The target is metalloproteinase inhibitor 2 from Austrofundulus limnaeus.

Target sequence: MSSLEDLCNSEAVISVSVIGKKEVDNGAMIKYSVHAIQVYKGPVGGIDAVYSPLGCAVDLQADWTQYVITGGLEADGTVHITSCNFIKRWDELSDDELNLLKNYQNSCK

Starting binder: QPNQLQKLTDEEIKEGIKPINRLIRKAQRQQQQQGQQGQQGRRRQEYLETLQQRKQELRRIRQQRRRRQRRRQ

In silico complex, binder last:
Amino acid sequence: MSSLEDLCNSEAVISVSVIGKKEVDNGAMIKYSVHAIQVYKGPVGGIDAVYSPLGCAVDLQADWTQYVITGGLEADGTVHITSCNFIKRWDELSDDELNLLKNYQNSCK
Amino acid sequence: QPNQLQKLTDEEIKEGIKPINRLIRKAQRQQQQQGQQGQQGRRRQEYLETLQQRKQELRRIRQQRRRRQRRRQ
Repeated sequence: MSSLEDLCNSEAVISVSVIGKKEVDNGAMIKYSVHAIQVYKGPVGGIDAVYSPLGCAVDLQADWTQYVITGGLEADGTVHITSCNFIKRWDELSDDELNLLKNYQNSCK
Repeated sequence: QPNQLQKLTDEEIKEGIKPINRLIRKAQRQQQQQGQQGQQGRRRQEYLETLQQRKQELRRIRQQRRRRQRRRQ
């Protein structure tokens, strides 16, 4: 699946700083506390956490590192991510990835 | 985009400065190694400025909260 298809198909496309990490839901999930920097797609003003299943290969650093993340929205509005999502440190984005992030919505479907 | 850091707990505010200083140092090294030209150079400069602003805002919030605590004593 191309990076364009990943962005177009994701319900959330966001840039966040990751400030906390804890197990929740009796150890079934990891909750990453985040501070949203940019919401390219998803709920405006409502993102303060993202969730991943425990044992998934997602491992965000809870040290204020900024990431660009894609994810799904659950019925309750929470953002959920797996290792299949786009997850990359902001300072490691290529020029092509930056351009895609800014412009992908023009090319969806 | 400026972000509202006021929702963070006292612990998150207090513990945020050291990691942000590490990120600032890393960003400064990347800027020196890779230069400031082009889209990547502008992105690195903007990122560094954002980190510095975030650090200053955390310090401001912490100072404001400390003043409120002292008034209540």

All structures and outcomes described here are predictions from modelling, and none has been checked by experiment.

The first candidate applies L5->I + R22->M + K26->R + L58->Q to the starting binder. L5 rests against target H35 and W64, and L58 against W64; R22 grazes target D63, while K26 forms a salt bridge with target D91 close to the like charge of R89. Predicted binding is reduced. No reliable pose emerges, so weaker hydrophobic packing around W64 is only a possible explanation.

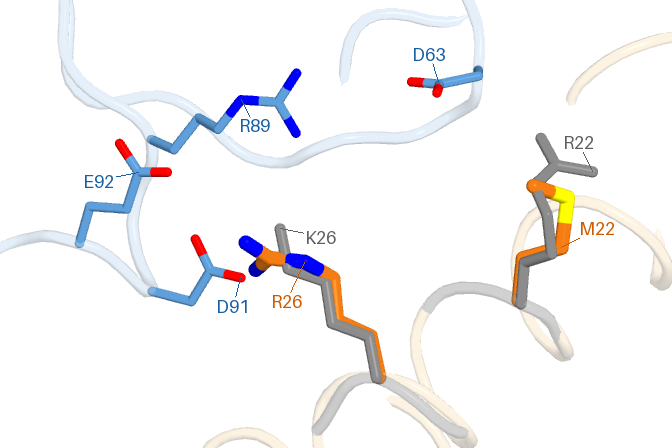
Binder mutations K26->R and R22->M are overlaid on the earlier pose near target D63, R89, D91 and E92, with old side chains gray, new ones orange and target residues blue. In every panel, a dashed line is a polar contact in that particular model; only those that persist from model to model count as bonds in the text.

The starting binder remains the current lead and receives Q1->M + Q4->R + E12->M + K26->Q. Q1 has no stable contact, Q4 brushes target H35, E12 lies against target I19, and K26 pairs with target D91. The modelled interface deteriorates sharply, leaving the binder's placement uncertain. Glutamine cannot make a salt bridge, but any of the mutations could be responsible.

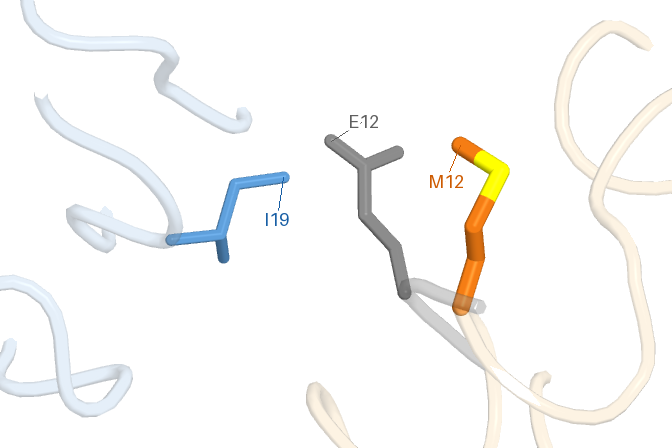
E12->M is overlaid on the earlier pose beside target I19.

Next comes Q1->N + E12->P + L23->Y + Q39->A. Beyond the free Q1 and the E12 contact with target I19, this affects L23, which leans on target W64, and Q39, which touches target L98 and hydrogen-bonds to N99 and the D95 backbone. The combination is predicted to be strongly deleterious, with no dependable pose. Proline may disturb the first helix, and tyrosine may crowd W64.

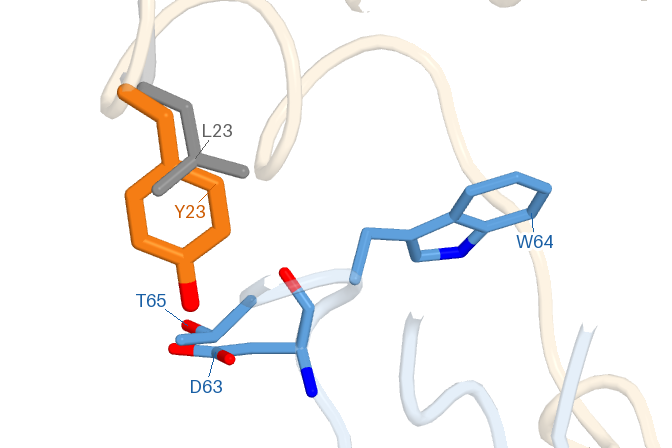
L23->Y is overlaid on the earlier pose near target D63, W64 and T65.

N3->L + L5->Y + P19->R + R43->V spans the N-terminal loop and both helices. N3 skims target H35, L5 contacts H35 and W64, and P19 contacts D63 and W64. R43 lies along target W90, D91 and L98 and hydrogen-bonds to the W90 backbone. Predicted affinity decreases greatly, and the model settles on no clear arrangement. Valine lacks arginine's reach and hydrogen-bonding group, though its share of the loss is unknown.

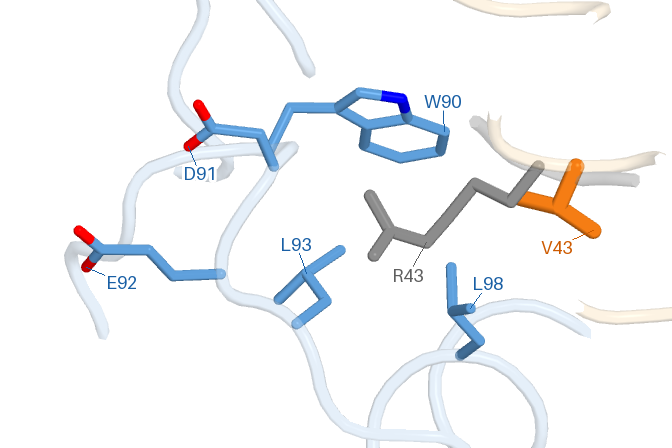
R43->V is overlaid on the earlier pose near target W90, D91, L93 and L98.

P19->K + K26->L changes the first helix, where P19 meets target D63 and W64 and K26 bridges to target D91. The pair is predicted to diminish binding. Without a trustworthy pose, it is unclear whether the new charge beside W64 or the removal of the salt bridge matters more.

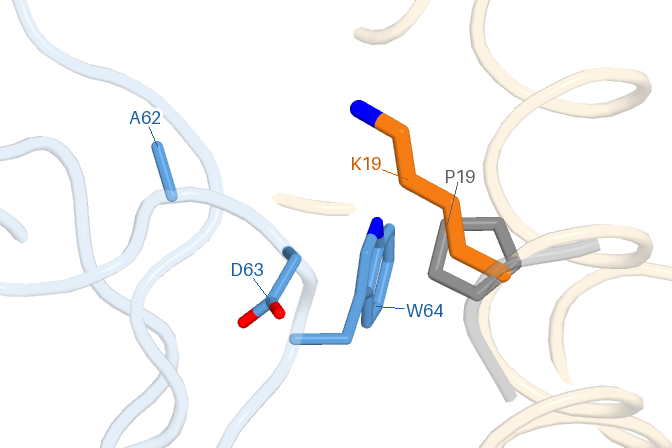
P19->K is shown with target A62, D63 and W64.

L5->M alone alters the loop leucine that sits against target H35 and W64. Predicted binding is reduced, and the pose becomes uncertain. Methionine is similarly hydrophobic, so the effect may lie in its shape or flexibility in this particular design.

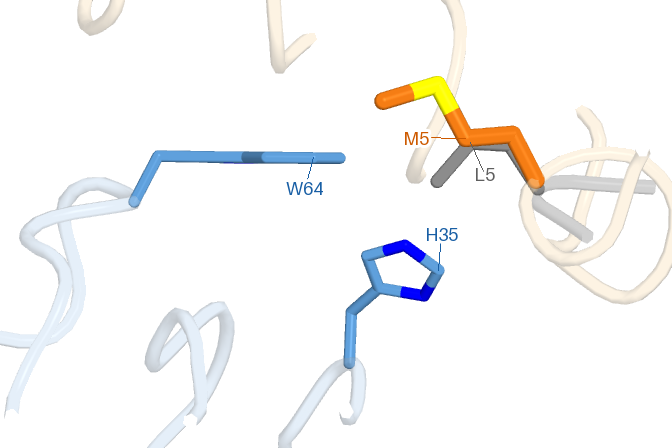
L5->M is shown with target H35 and W64.

R54->I replaces an arginine in the second helix that hydrogen-bonds to target S17 and rests on W64. Predicted affinity increases greatly, and this candidate becomes the current lead. I54 gives up the hydrogen bond but packs against both H35 and W64, suggesting that this aromatic patch prefers a shorter, uncharged side chain. Elsewhere, binder Q4 now touches target D48, binder K7 forms a salt bridge with it, and binder R43 adds a hydrogen bond to the target D91 backbone. Binder L8 and Q40 lose their packing against target I19 and D95, respectively.

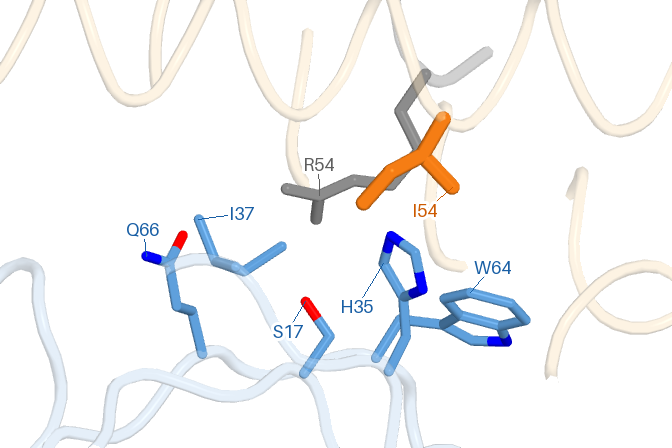
R54->I is shown with target S17, H35, I37, W64 and Q66.

On that background, P19->F + I54->Q changes the proline against target D63 and W64 and the isoleucine against H35 and W64. The modelled interface improves, and both mutations are carried forward. F19 keeps the proline's partners, probably offering W64 a broader surface. Q54 retains the packing and hydrogen-bonds to target S17 and H35, which fits a site that welcomes polar groups on an uncharged side chain. This candidate does not separate the two contributions.

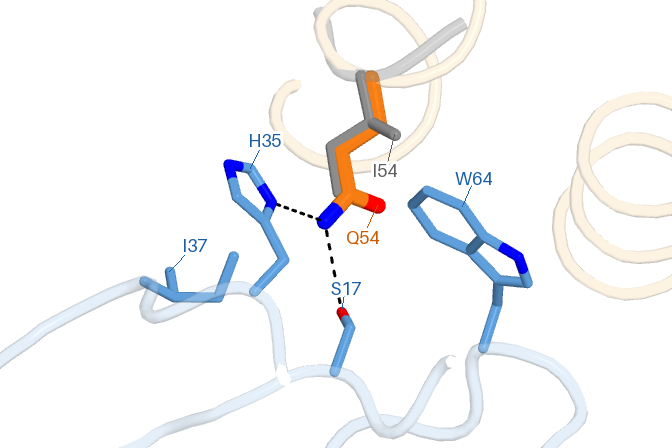
I54->Q is shown with target S17, H35, I37 and W64.

K26->R is tested alone; in the current lead, K26 lies near target R89 and no longer bridges to D91. The mutation is predicted to be neutral and is not kept. R26 forms salt bridges with target D91 and E92 but stays close to R89, so attraction and repulsion may roughly cancel.

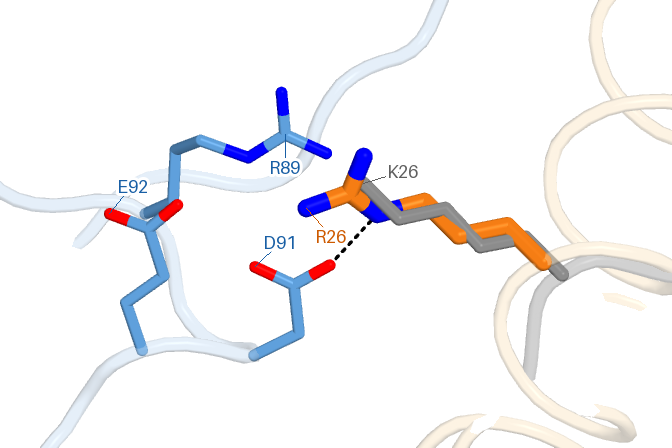
K26->R is shown with target R89, D91 and E92.

F19->S exchanges the ring lying against target D63 and W64 for a small polar group. This is predicted to diminish binding. S19 still touches D63 but loses W64, suggesting that the ring's packing helps in this design. The second helix is affected too: binder Q39 and Q40 lose hydrogen bonds around target L93 and D95, although Q39 gains packing on D95 and binder Y47 on target D91.

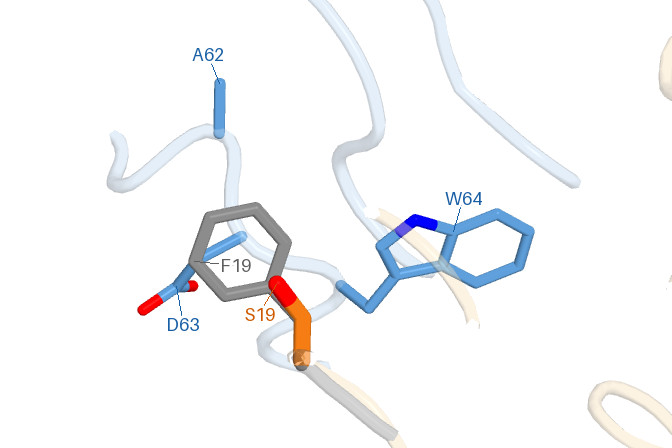
F19->S is shown with target A62, D63 and W64.

In L5->Y + K7->I + F19->Y + Y47->H, every mutation falls on a contact. L5 and F19 share target W64, K7 pairs with target D48, and Y47 lies against target Q66 and W90. Predicted binding is severely reduced, and no convincing pose is found. Removing the salt bridge, enlarging position 5 and shrinking the ring at 47 are all plausible causes.

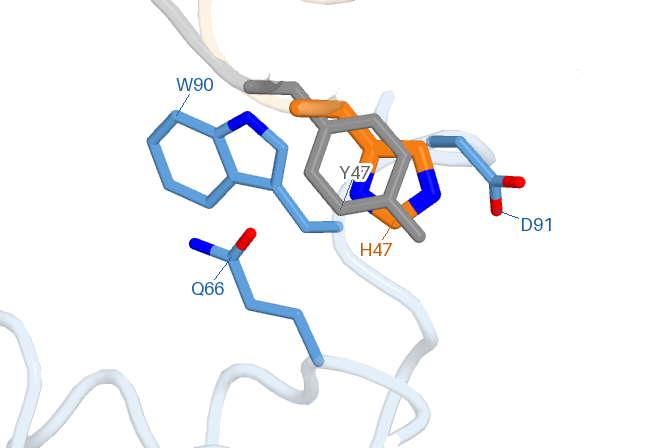
Y47->H is shown with target Q66, W90 and D91.

L5->I moves only the branch point of the side chain that contacts target H35 and W64. The modelled interface deteriorates markedly. I5 touches the same residues, so the local contacts do not explain the loss. Far away, binder Q39 loses target L98 and its hydrogen bond to the D95 backbone, and binder Q40 loses the L93 backbone, while R43 gains a salt bridge with target D95 and Y47 a contact with D91. Branching nearer the backbone may subtly change how the whole binder sits.

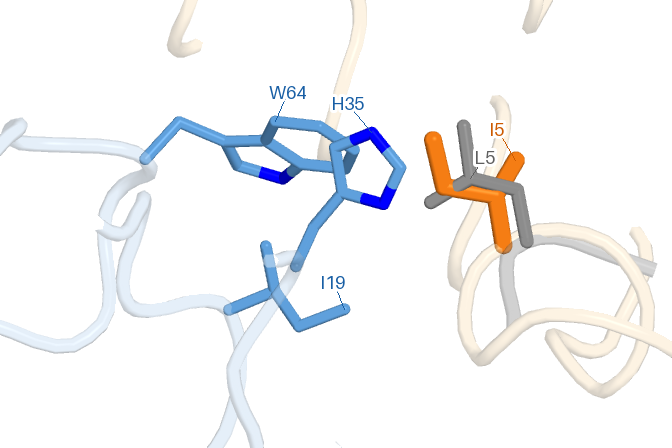
L5->I is shown with target I19, H35 and W64.

Another candidate combines G16->V + F19->A + Q40->R + R43->K. G16 just reaches target W64, and F19 rests on D63 and W64. Q40 hydrogen-bonds to target D95 and the L93 backbone; R43 bonds to the W90 and D91 backbones and also packs against L98. The set is predicted to be highly deleterious and yields no well-defined pose. Alanine removes an aromatic surface and lysine may not reproduce arginine's hydrogen bonds, but neither effect is isolated.

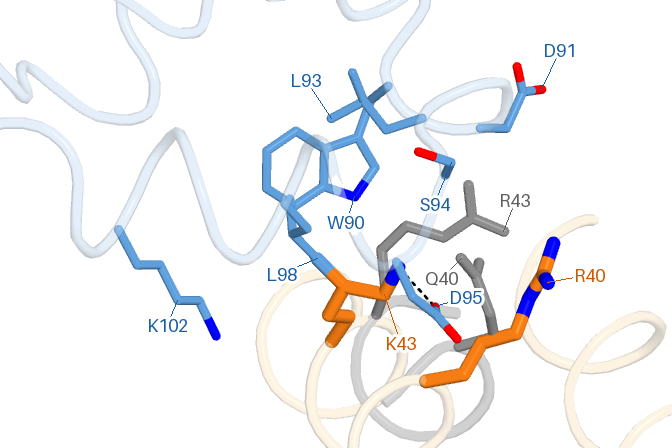
R43->K and Q40->R are shown with target W90, D91, L93, D95 and L98.

Q39->D alters a glutamine that hydrogen-bonds to target D95 and N99 and touches L98. Predicted affinity decreases. D39 holds no lasting contact, binder Q40 loses the target L93 backbone, and binder R43 loses its packing and hydrogen bond with target W90. A short, negative side chain facing D95 is probably repelled, loosening the neighbouring helical turn.

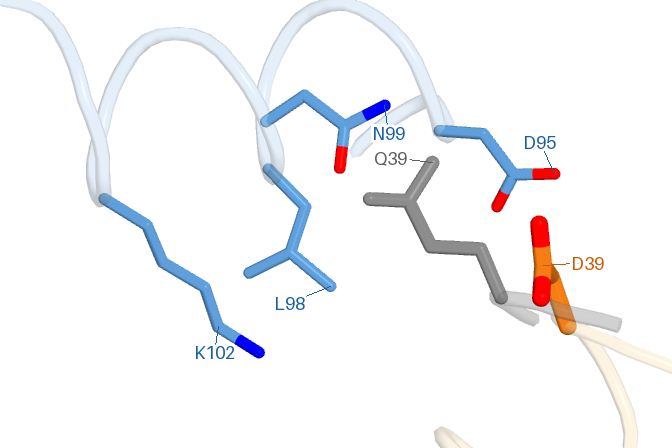
Q39->D is shown with target D95, L98, N99 and K102.

Q4->V + K26->R + A27->V + Q39->L is also built on the current lead. Q4 touches target D48, K26 is near target R89, A27 has no regular partner, and Q39 engages target D95, L98 and N99. The combination is predicted to boost binding, and all four mutations are adopted.

V4 keeps D48 and adds target I19 and H35, plausibly extending the hydrophobic patch. L39 trades hydrogen bonds for packing on D95, R26 only grazes D91, and V27 stays clear of the target. Binder Y47 gains a hydrogen bond to the target Q66 backbone and packing on D91, and binder R43 gains a backbone hydrogen bond with target W90. No single mutation can be credited.

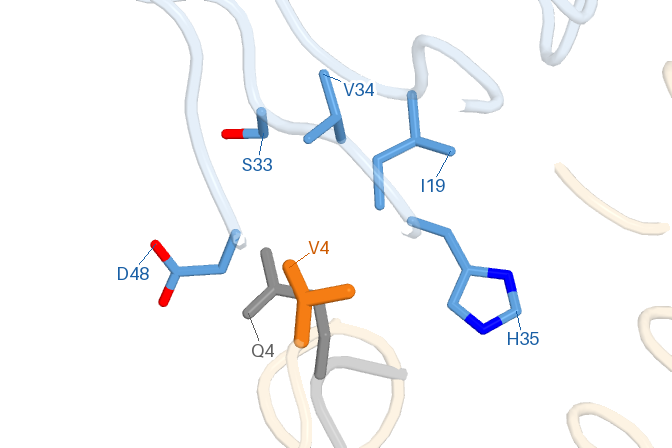
Q4->V is shown with target I19, S33, V34, H35 and D48.

L5->M + F19->S revisits the leucine against target H35 and W64 and the phenylalanine against D63 and W64. Predicted binding is essentially unchanged, so the current lead stays. M5 keeps the leucine's contacts, S19 only skims D63 and W64, and binder V4 loses target I19. Each mutation was unfavorable alone in an earlier design; the contacts do not explain this tolerance, which may depend on the background or on the pairing.

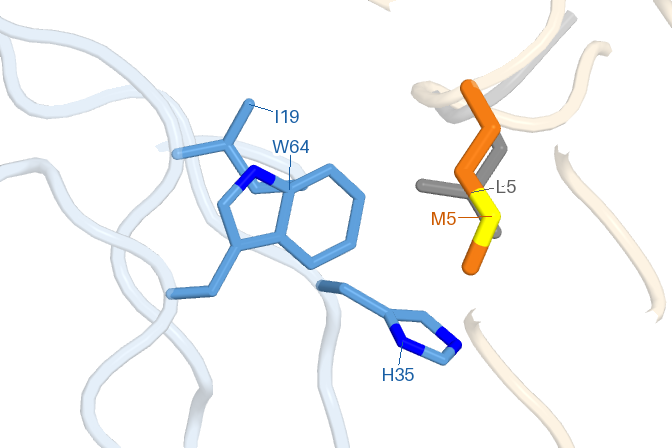
L5->M is shown with target I19, H35 and W64.

L5->A + Q40->N shortens both the residue packed against target H35 and W64 and the one hydrogen-bonded to target D95 and the L93 backbone. Predicted affinity decreases steeply, and the pose is unresolved. Either side chain may now fall short of its partners.

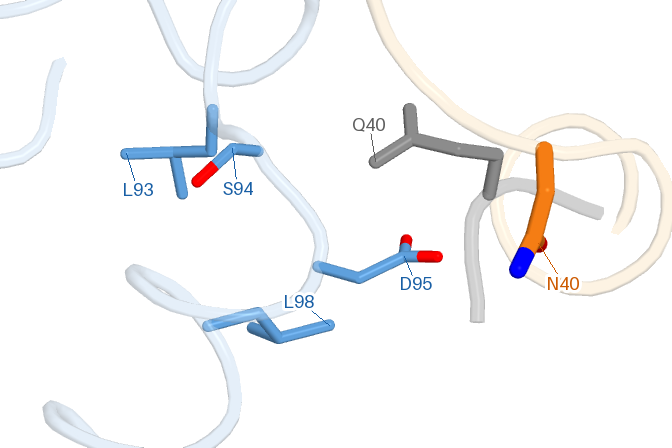
Q40->N is shown with target L93, S94, D95 and L98.

Q1->S changes the binder's N-terminal residue, which has no consistent target contact. The mutation is predicted to be neutral and is not retained. S1 only brushes target H35 and A36, probably too lightly to matter.

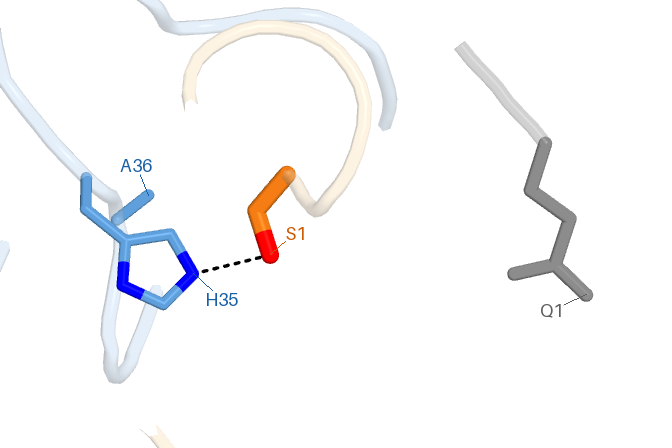
Q1->S is shown near target H35 and A36, with the old binder overlaid on the new pose.

The best design overall is the current lead, carrying Q4->V + P19->F + K26->R + A27->V + Q39->L + R54->Q. Its interface is modelled with confidence, and its predicted binding is much improved over the start.

Final binder: QPNVLQKLTDEEIKEGIKFINRLIRRVQRQQQQQGQQGLQGRRRQEYLETLQQQKQELRRIRQQRRRRQRRRQ

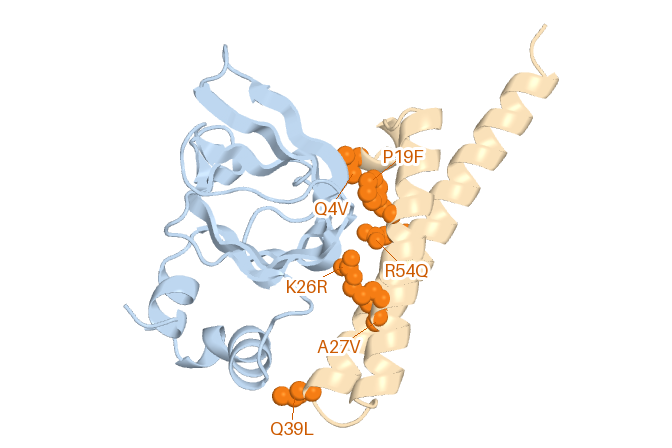
The whole final complex is shown with the target in pale blue, the binder in pale orange and side chains that differ from the start as orange spheres.

The predictions favor a largely hydrophobic cover for target W64 and neighbouring H35 and I19, supplied by binder V4, L5, L8, F19, I20, L23 and L58. Leucine is the safest choice at position 5: isoleucine is strongly disfavored, methionine is tolerated in only one context, and alanine and tyrosine appear only in poorly performing combinations. Phenylalanine suits position 19, although the need for it varies with the design. The clearest predicted gain comes from replacing arginine at 54 with a shorter, uncharged residue that packs against H35 and W64; glutamine there also hydrogen-bonds to target S17 and H35. Nearby, binder K7 pairs with target D48 and binder T50 touches target I37.

Along the target's stretch from W90 to L98, the models favor keeping binder Q40 for hydrogen bonds to L93 and D95, R43 for its long reach over W90, D91 and L98, and Y47 for its ring against Q66, W90 and D91, though these three were changed only in combinations. Position 39 accepts glutamine or leucine, while aspartate facing target D95 is best avoided. Changes at binder position 1 and added salt bridges from position 26 offer little predicted benefit on their own.